# Shaping a minibinder against VraR

The target is the bacterial response regulator VraR: MPKIALVDDHFIVRQGLEFLLSTQNEIEVTGSFGNGQSLLDALNEKQIEPDLVLVDLVMPEMNGITLIQHIKEGFPHIKILVLTSYVDEEHVMSAMRVGADGYEMKDVEPEALMTSITRVLNGEKVIHEDAQHVMDVVITKPHILNKLSKRETEVLKEMAKGKTNKEIAETLFVSEKTIKTHVSHIFSKLQVNDRTQAAIYAMENNLI

The starting design is a 73-residue minibinder: RLEEIKANLKKFKKAKKESKKEIKRLEKKLDKLDDDDDDDEIERLEFMLHRAENLYGWSDMFIGFAEKLKAKQ

In silico complex, binder last:
């Protein structure tokens, strides 16, 4: 019978998950913890031996990314299923980098959550489609940015700051005509249609 | 069985109501702040707001689950 531990700083969330999981004949909740350190202490003291830990990423003292890192360093056989409301690049990539085995959204239906738990226990990587999309974009992002010349990258950065072509030309000590040429090449290379889209792309890729 | 479901449902409904009130309180506080003067306070309140929204979302999901179980009785 698979053993599951829970980590969330909200007591009512832990109660709700325990209630939900208690309706399942095939699993046991072996521990329920209000913070990451108390889970780590229980693991280190061999008070629990979970097969899977459900981790909330957003906690006030030890965040879930740090917790996952510690668990995987000390207990690499324990499966980690992240359950979160966040799907941004920082959260997704950090969780996967430290060894999360699954990434699920909190709006998941209870039956789908149980399916995800079972699949992760069986060794599958279970990643919500929005999180997978973020990962796919990040993998291609450095390639696209490397297609921009050094000068085009400089122009894009100034453009994302809201500068006009004239202001960029003054900042970079070139003609406005030269800037217009760079902007046209940037649009083509990034496959965007206008200045606003290019600026959004730069901000989303941390150029500013 | 049915009593346990009803007891849990009551707890989840209470949590949903309380978190909704906290969301409204925090949104009101955030609306009053000046971006330039209170960066640390804005960050703190936004973190608290996110936590309240998380609790609301969890409570709502648990209510839906408990209602489905109740309907099967």
């Amino acid at each position: 019978m698979p053993k599951i531990a829970l980590v969330d700083d909200h007591f009512i969330v832990r109660q709700g998950l325990e209630f939900l999981l208690s309706t399942q004949n095939e699993i046991e909740v072996t521990g329920s913890f209000g913070n990451g350190q108390s889970l780590l202490d229980a693991l280190n003291e061999k008070q629990i031996e979970p097969d899977l830990v459900l981790v909330d990423l957003v906690m006030p003292e030890m965040n879930g990314i740090t917790l996952i890192q510690h668990i995987k360093e000390g207990f690499p056989h324990i499966k980690i299923l992240v359950l979160t409301s966040y799907v941004d690049e920082e959260h997704v990539m950090s969780a996967m980098r430290v060894g999360a085995d699954g990434y699920e959204m909190k709006d998941v239906e209870p039956e789908a959550l149980m399916t995800s738990i079972t699949r992760v226990l069986n060794g599958e990587k279970v990643i919500h489609e929005d999180a997978q999309h973020v990962m796919d974009v990040v993998i291609t992002k450095p390639h696209i940015l490397n297609k921009l010349s050094k000068r085009e990258t400089e122009v894009l950065k100034e453009m994302a700051k809201g500068k006009t072509n004239k202001e960029i030309a003054e900042t970079l000590f070139v003609s406005e005509k030269t800037i217009k040429t760079h902007v046209s090449h940037i649009f083509s290379k990034l496959q965007v249609n206008d200045r606003t889209q290019a600026a959004i792309y730069a901000m989303e890729n941390n150029l500013i | 069985r049915l009593e346990e479901i009803k007891a849990n449902l009551k707890k989840f409904k209470k949590a949903k109501k309380e978190s909704k009130k906290e969301i409204k309180r925090l949104e009101k506080k955030l609306d009053k702040l000046d971006d330039d003067d209170d960066d640390d306070e804005i960050e703190r309140l936004e973190f608290m707001l996110h936590r309240a929204e998380n609790l609301y979302g969890w409570s709502d999901m648990f209510i839906g689950f408990a209602e489905k179980l109740k309907a099967k009785q």

Two binder helices lie across the site. Binder Phe12, Trp58, Phe62 and Phe65 cover a largely hydrophobic surface around target Ile12, Val13, Gly16, Leu17, Phe19 and Leu20. Beside it, binder His50, Arg51 and Asn54 meet a polar rim formed by target Asp9, His10, Ser85 and Tyr86.

Every structure and binding outcome here is a computational prediction, and none comes from an assay. Each mutant is built from and compared with the working design, the best one so far.

## Around the target helix

What happens when binder Phe62→Leu and Leu69→Phe move an aromatic ring along the second helix?

Result: Predicted affinity falls, and the starting design stays. Leu62 keeps target Gly16 but trades Val13 and Leu17 for Leu20, while position 69 moves from target Phe19 to Thr23. Binder Lys68 also loses its salt bridge to target Glu109. Either substitution could be responsible.

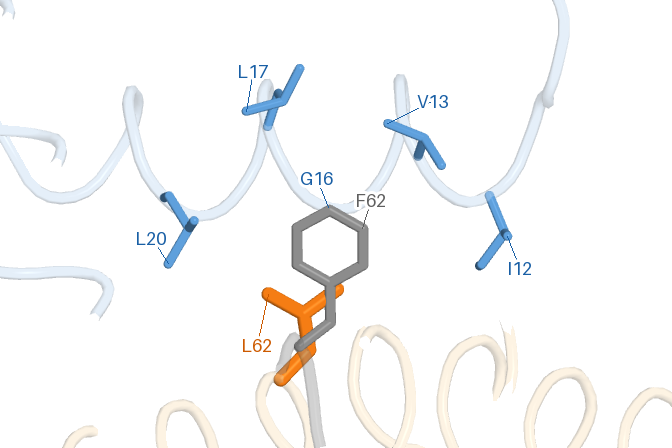
Phe62→Leu near target Val13, Gly16, Leu17 and Leu20, with the old side chain gray, the new one orange and target residues blue. Each close-up shows one of several predicted models, with close polar atoms joined by dashes; only those that persist from model to model count as bonds in the text.

What about Phe62→Val with Lys68→Arg?

Result: Predicted affinity rises, and both substitutions enter the working design. The pose shifts, Val62 rests against target Phe19, and Arg68 pairs with target Glu111 in place of Glu109. Binder Trp58 gains a hydrogen bond to the backbone of target Ile12, and binder Lys11 gains one to target Gln15. The smaller valine may let the helices settle differently, though its effect is not isolated.

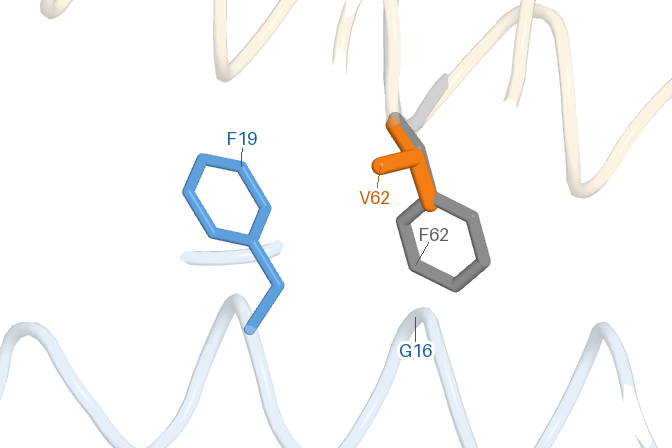
Phe62→Val beside target Gly16 and Phe19, with the old binder overlaid on the new pose.

How does the interface respond to Asn8→Phe and Leu55→Arg?

Result: The pair is predicted to weaken binding greatly and is dropped. Phe8 still touches target Phe19, and Arg55 adds a hydrogen bond to target His10 and contact with Ile12. These contacts do not explain the loss.

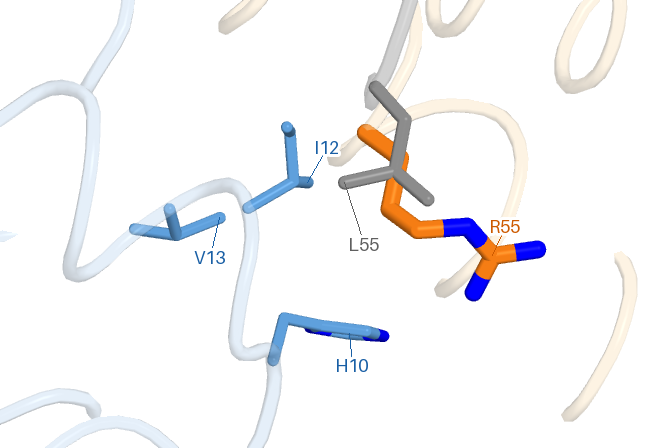
Leu55→Arg beside target His10, Ile12 and Val13.

What if two aromatic side chains grow, through Phe12→Trp and Phe47→Tyr?

Result: Predicted affinity falls sharply, so both phenylalanines stay. Tyr47 keeps target Val58, while Trp12 exchanges target Gln15 for Phe19. In the shifted pose, binder Trp58 loses its backbone hydrogen bond and its contact with target Gly16. Extra bulk may be displacing it.

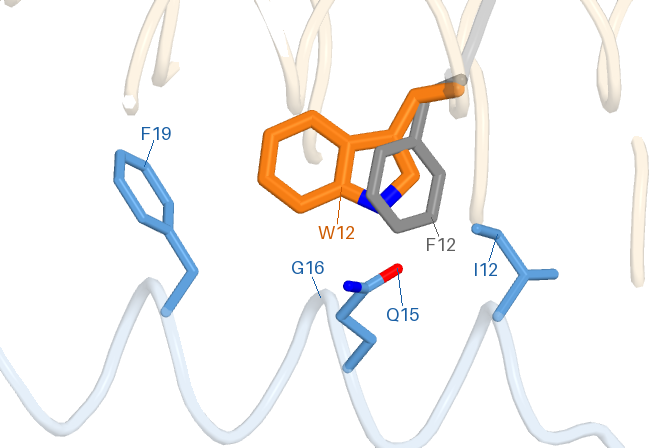
Phe12→Trp near target Ile12, Gln15, Gly16 and Phe19, with the old binder overlaid on the new pose.

## The central pocket and its rim

What follows from Asp39→Glu together with Trp58→Met?

Result: A large fall in predicted affinity rules this mutant out. Trp58 spans target Val13, Gly16, Leu17, Leu20 and Lys106. Methionine misses Gly16 and Leu20 and has no side-chain donor for the backbone hydrogen bond. The pose shifts, and position 39 loses a glancing contact with target Arg151.

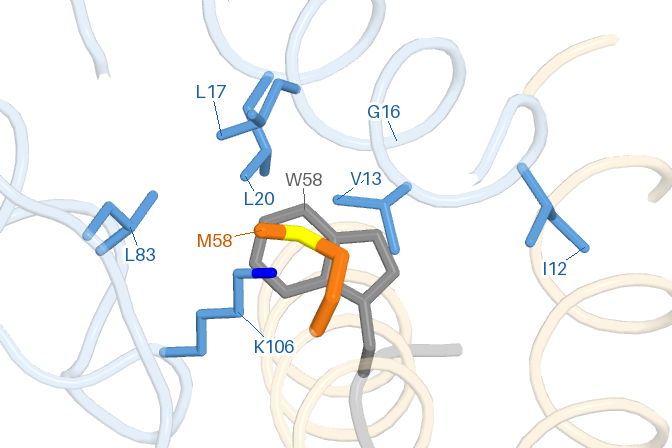
Trp58→Met among target Ile12, Val13, Gly16, Leu17, Leu20 and Lys106.

What does removing two side chains, with Leu55→Gly and Arg68→Gly, do?

Result: Predicted affinity holds about level, and the working design stays. Gly55 only grazes target His10, and the salt bridge to target Glu111 disappears. New hydrogen bonds, from binder His50 to target Ser85 and binder Trp58 to the backbone of target Val13, may compensate.

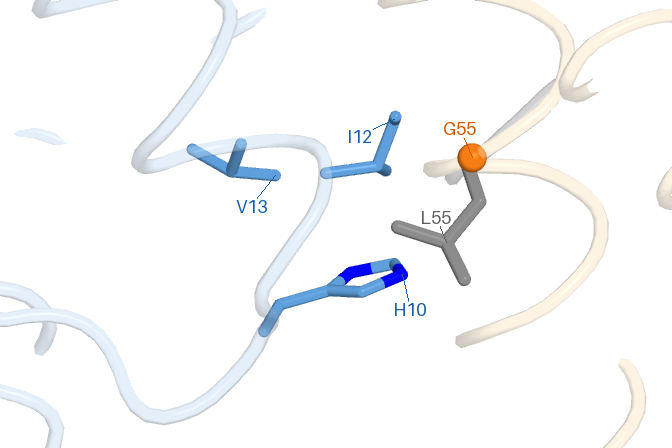
Leu55→Gly beside target His10, Ile12 and Val13.

And Trp58→Met on its own?

Result: It is predicted to weaken binding, so tryptophan remains. The backbone hydrogen bond and the contacts with target Gly16 and Leu20 vanish again, suggesting that a flexible chain cannot replace the broad indole ring. The fall is smaller than with Asp39→Glu alongside, hinting that position 39 also matters.

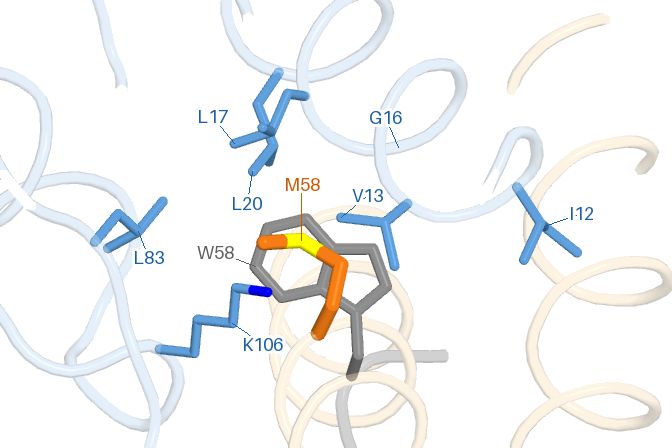
Trp58→Met alone, among target Val13, Gly16, Leu17, Leu20 and Leu83.

How do Asp38→Ile, in the binder's loop, and His50→Trp fare?

Result: Predicted affinity falls steeply, and neither is kept. Position 38 has no stable target contact before or after, while Trp50 retains target Tyr86 and adds Ser85. The contacts leave the cause unclear.

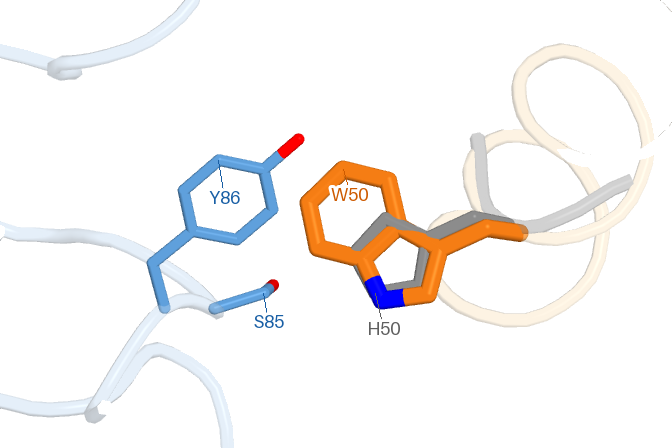
His50→Trp beside target Ser85 and Tyr86, with the old binder overlaid on the new pose.

What comes of Phe47→Arg with Arg51→Lys?

Result: Predicted binding is about unchanged, and the pair is not adopted. Arg47 lets go of target Val58. Lys51 touches target His10 but lacks arginine's hydrogen bond to it and the salt bridge to target Asp9. These rim interactions appear negotiable.

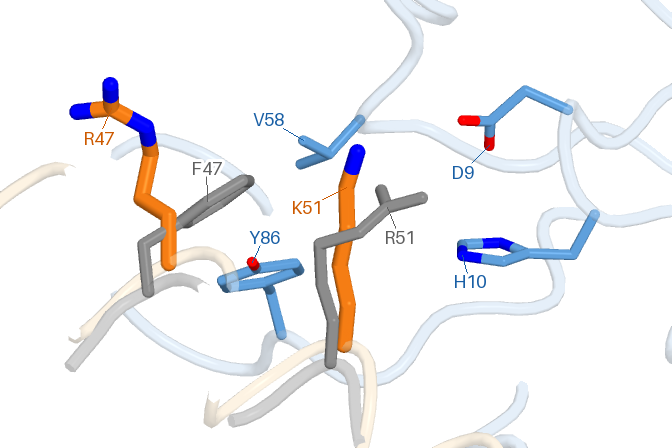
Arg51→Lys and Phe47→Arg near target Asp9, His10, Val58 and Tyr86.

What does a branched side chain do in the pocket, with Trp58→Leu?

Result: Predicted affinity falls, and Trp58 stays. The pose shifts, and leucine reaches only target Val13 and Leu17, without the backbone hydrogen bond. As with methionine, hydrophobicity alone seems insufficient.

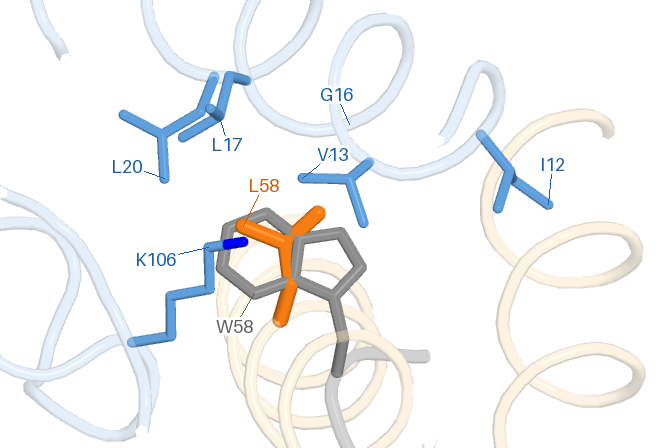
Trp58→Leu among target Val13, Gly16, Leu17, Leu20 and Lys106.

Where do Ile42→Ala and His50→Phe lead?

Result: There is little change in predicted affinity, and the working design stands. Position 42 makes no lasting target contact either way. Phe50 lies against target Ser85 and Tyr86, as Trp50 does, so the earlier loss may reflect tryptophan's size or the accompanying loop substitution.

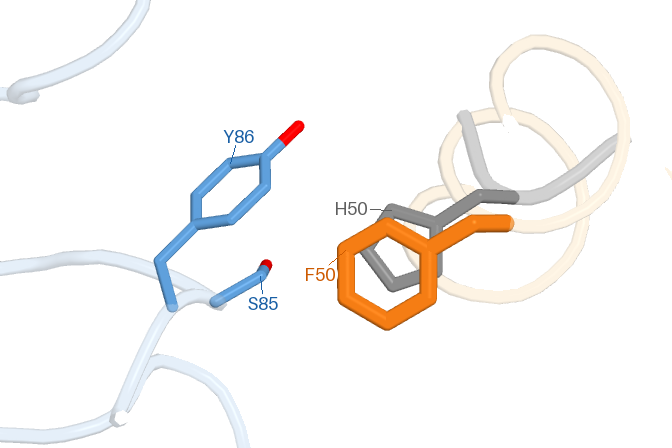
His50→Phe beside target Ser85 and Tyr86.

## Across both binder helices

What is the effect of Ala15→Ile with Asp39→Leu?

Result: Binding is predicted to weaken greatly, and the mutant is set aside. Ile15 still meets target Ile12, while Leu39 makes no steady contact. The hydrogen bonds from binder Lys11 to target Gln15 and binder Trp58 to target Ile12 both go. Crowding at position 15 is plausible, but losing Asp39 may contribute.

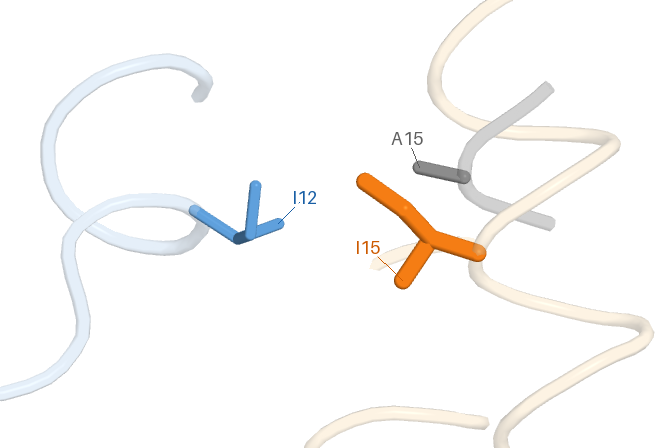
Ala15→Ile beside target Ile12.

What about Ile5→Leu combined with Trp58→Glu?

Result: Predicted affinity falls sharply, and neither substitution survives. The mutant cannot be placed reliably on the target, so its contacts are unknown. Ile5 only brushes target Phe19, which makes a charge in place of the well-packed Trp58 the likelier cause.

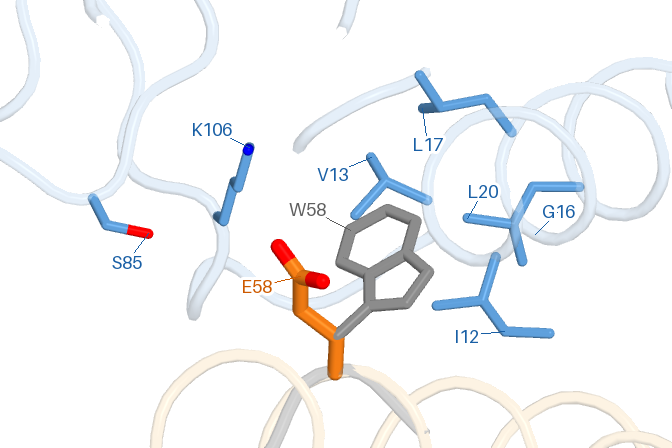
Trp58→Glu near target Val13, Leu17, Leu20 and Lys106, with the mutant overlaid on the earlier design's pose.

How does Asn8→Lys behave alone?

Result: It is predicted to weaken binding, so Asn8 stays. Lys8 keeps target Phe19 and adds a hydrogen bond to target Gln15, but binder Trp58 loses its backbone bond. A gain at the edge may be costing something at the centre.

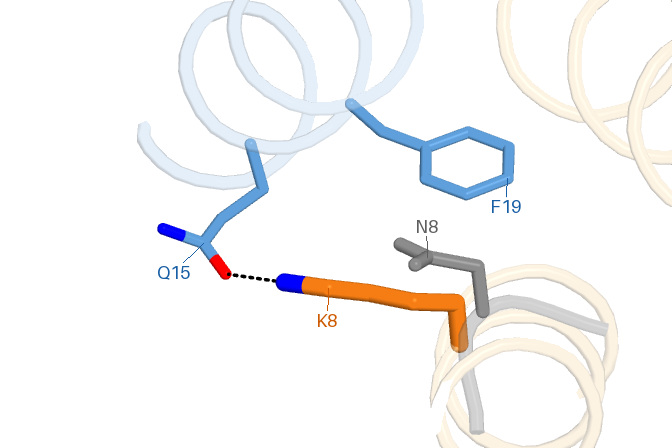
Asn8→Lys beside target Gln15 and Phe19.

What does Asn54→Thr do at the polar rim?

Result: Predicted affinity rises, and Thr54 joins the working design. It preserves the hydrogen bond to target Ser85 and adds packing against target Lys106. Binder His50 now bonds to target Ser85 too, and binder Phe65 reaches target Met114. Threonine's hydroxyl and methyl groups may suit a spot offering both polar and nonpolar contact.

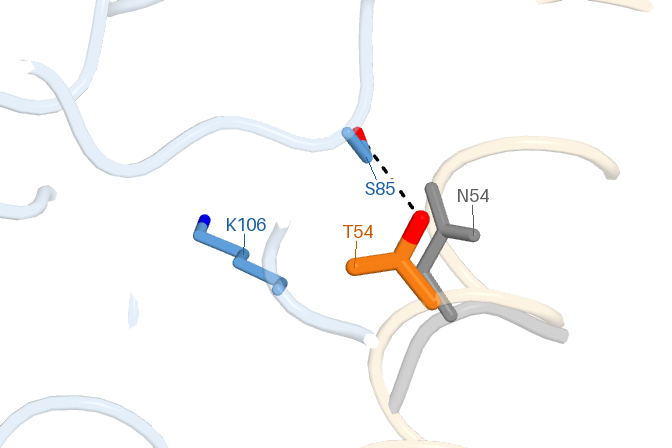
Asn54→Thr beside target Ser85 and Lys106.

What happens when Lys11→Leu removes a charge?

Result: Predicted affinity scarcely moves, and Lys11 is retained. Leucine keeps the packing against target Ile12 and Gln15 without the hydrogen bond to Gln15, suggesting that this bond adds little.

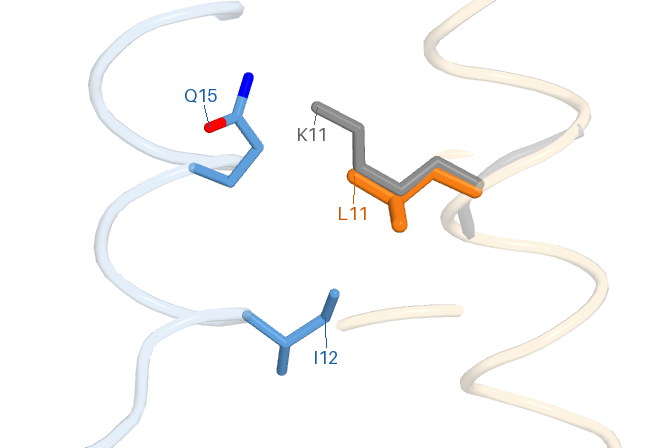
Lys11→Leu beside target Ile12 and Gln15.

What if Asn8→Lys comes with Val62→Phe, restoring the original ring?

Result: Predicted affinity falls steeply, and the working design is kept. The pose shifts as Phe62 returns to target Val13, Gly16 and Leu17. Lys8 still touches target Phe19, but binder Lys11 loses its bond to target Gln15. The fall exceeds that of Asn8→Lys alone, which argues for valine at 62, although that earlier mutant lacks Thr54.

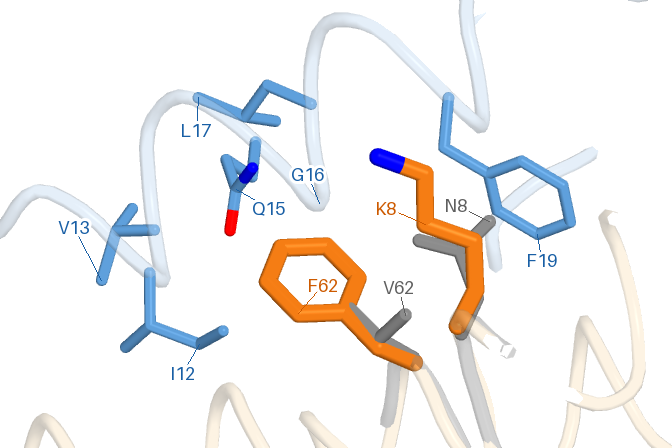
Val62→Phe and Asn8→Lys near target Val13, Gln15, Gly16, Leu17 and Phe19, with the old binder overlaid on the new pose.

## The whole interface

The best design carries Asn54→Thr, Phe62→Val and Lys68→Arg. Its interface is confidently modelled, and its predicted affinity is far above that of the start.

Its sequence is: RLEEIKANLKKFKKAKKESKKEIKRLEKKLDKLDDDDDDDEIERLEFMLHRAETLYGWSDMVIGFAERLKAKQ

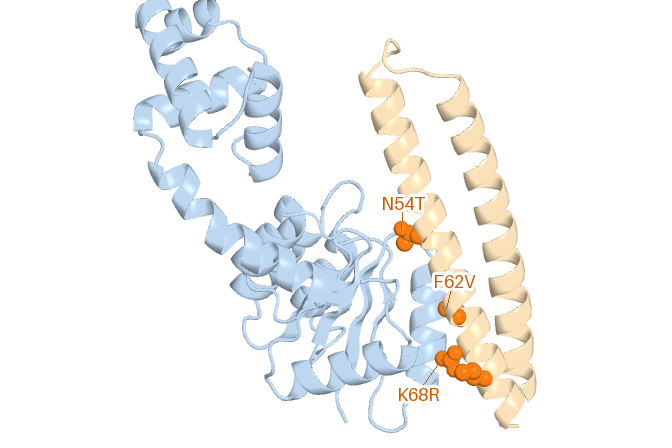
The final complex, with the target pale blue, the binder pale orange and side chains that differ from the start as orange spheres.

The predictions favor tryptophan at binder position 58, where it fills the hydrophobic pocket and donates a hydrogen bond to the target backbone. Binder Phe12, Met61 and Phe65 supply surrounding packing, though none is tested alone. Threonine is favored at 54, against target Ser85 and Lys106, and compact valine appears to suit 62, against target Phe19. Positions 11, 47, 51, 55 and 68 each tolerate some change, even the loss of a salt bridge, and position 50 accepts histidine or phenylalanine.

The predictions disfavor smaller or charged residues at 58 and lysine at 8. On the weaker evidence of paired substitutions, they also discourage extra bulk at 8, 12 and 15, tryptophan at 50 and arginine at 55.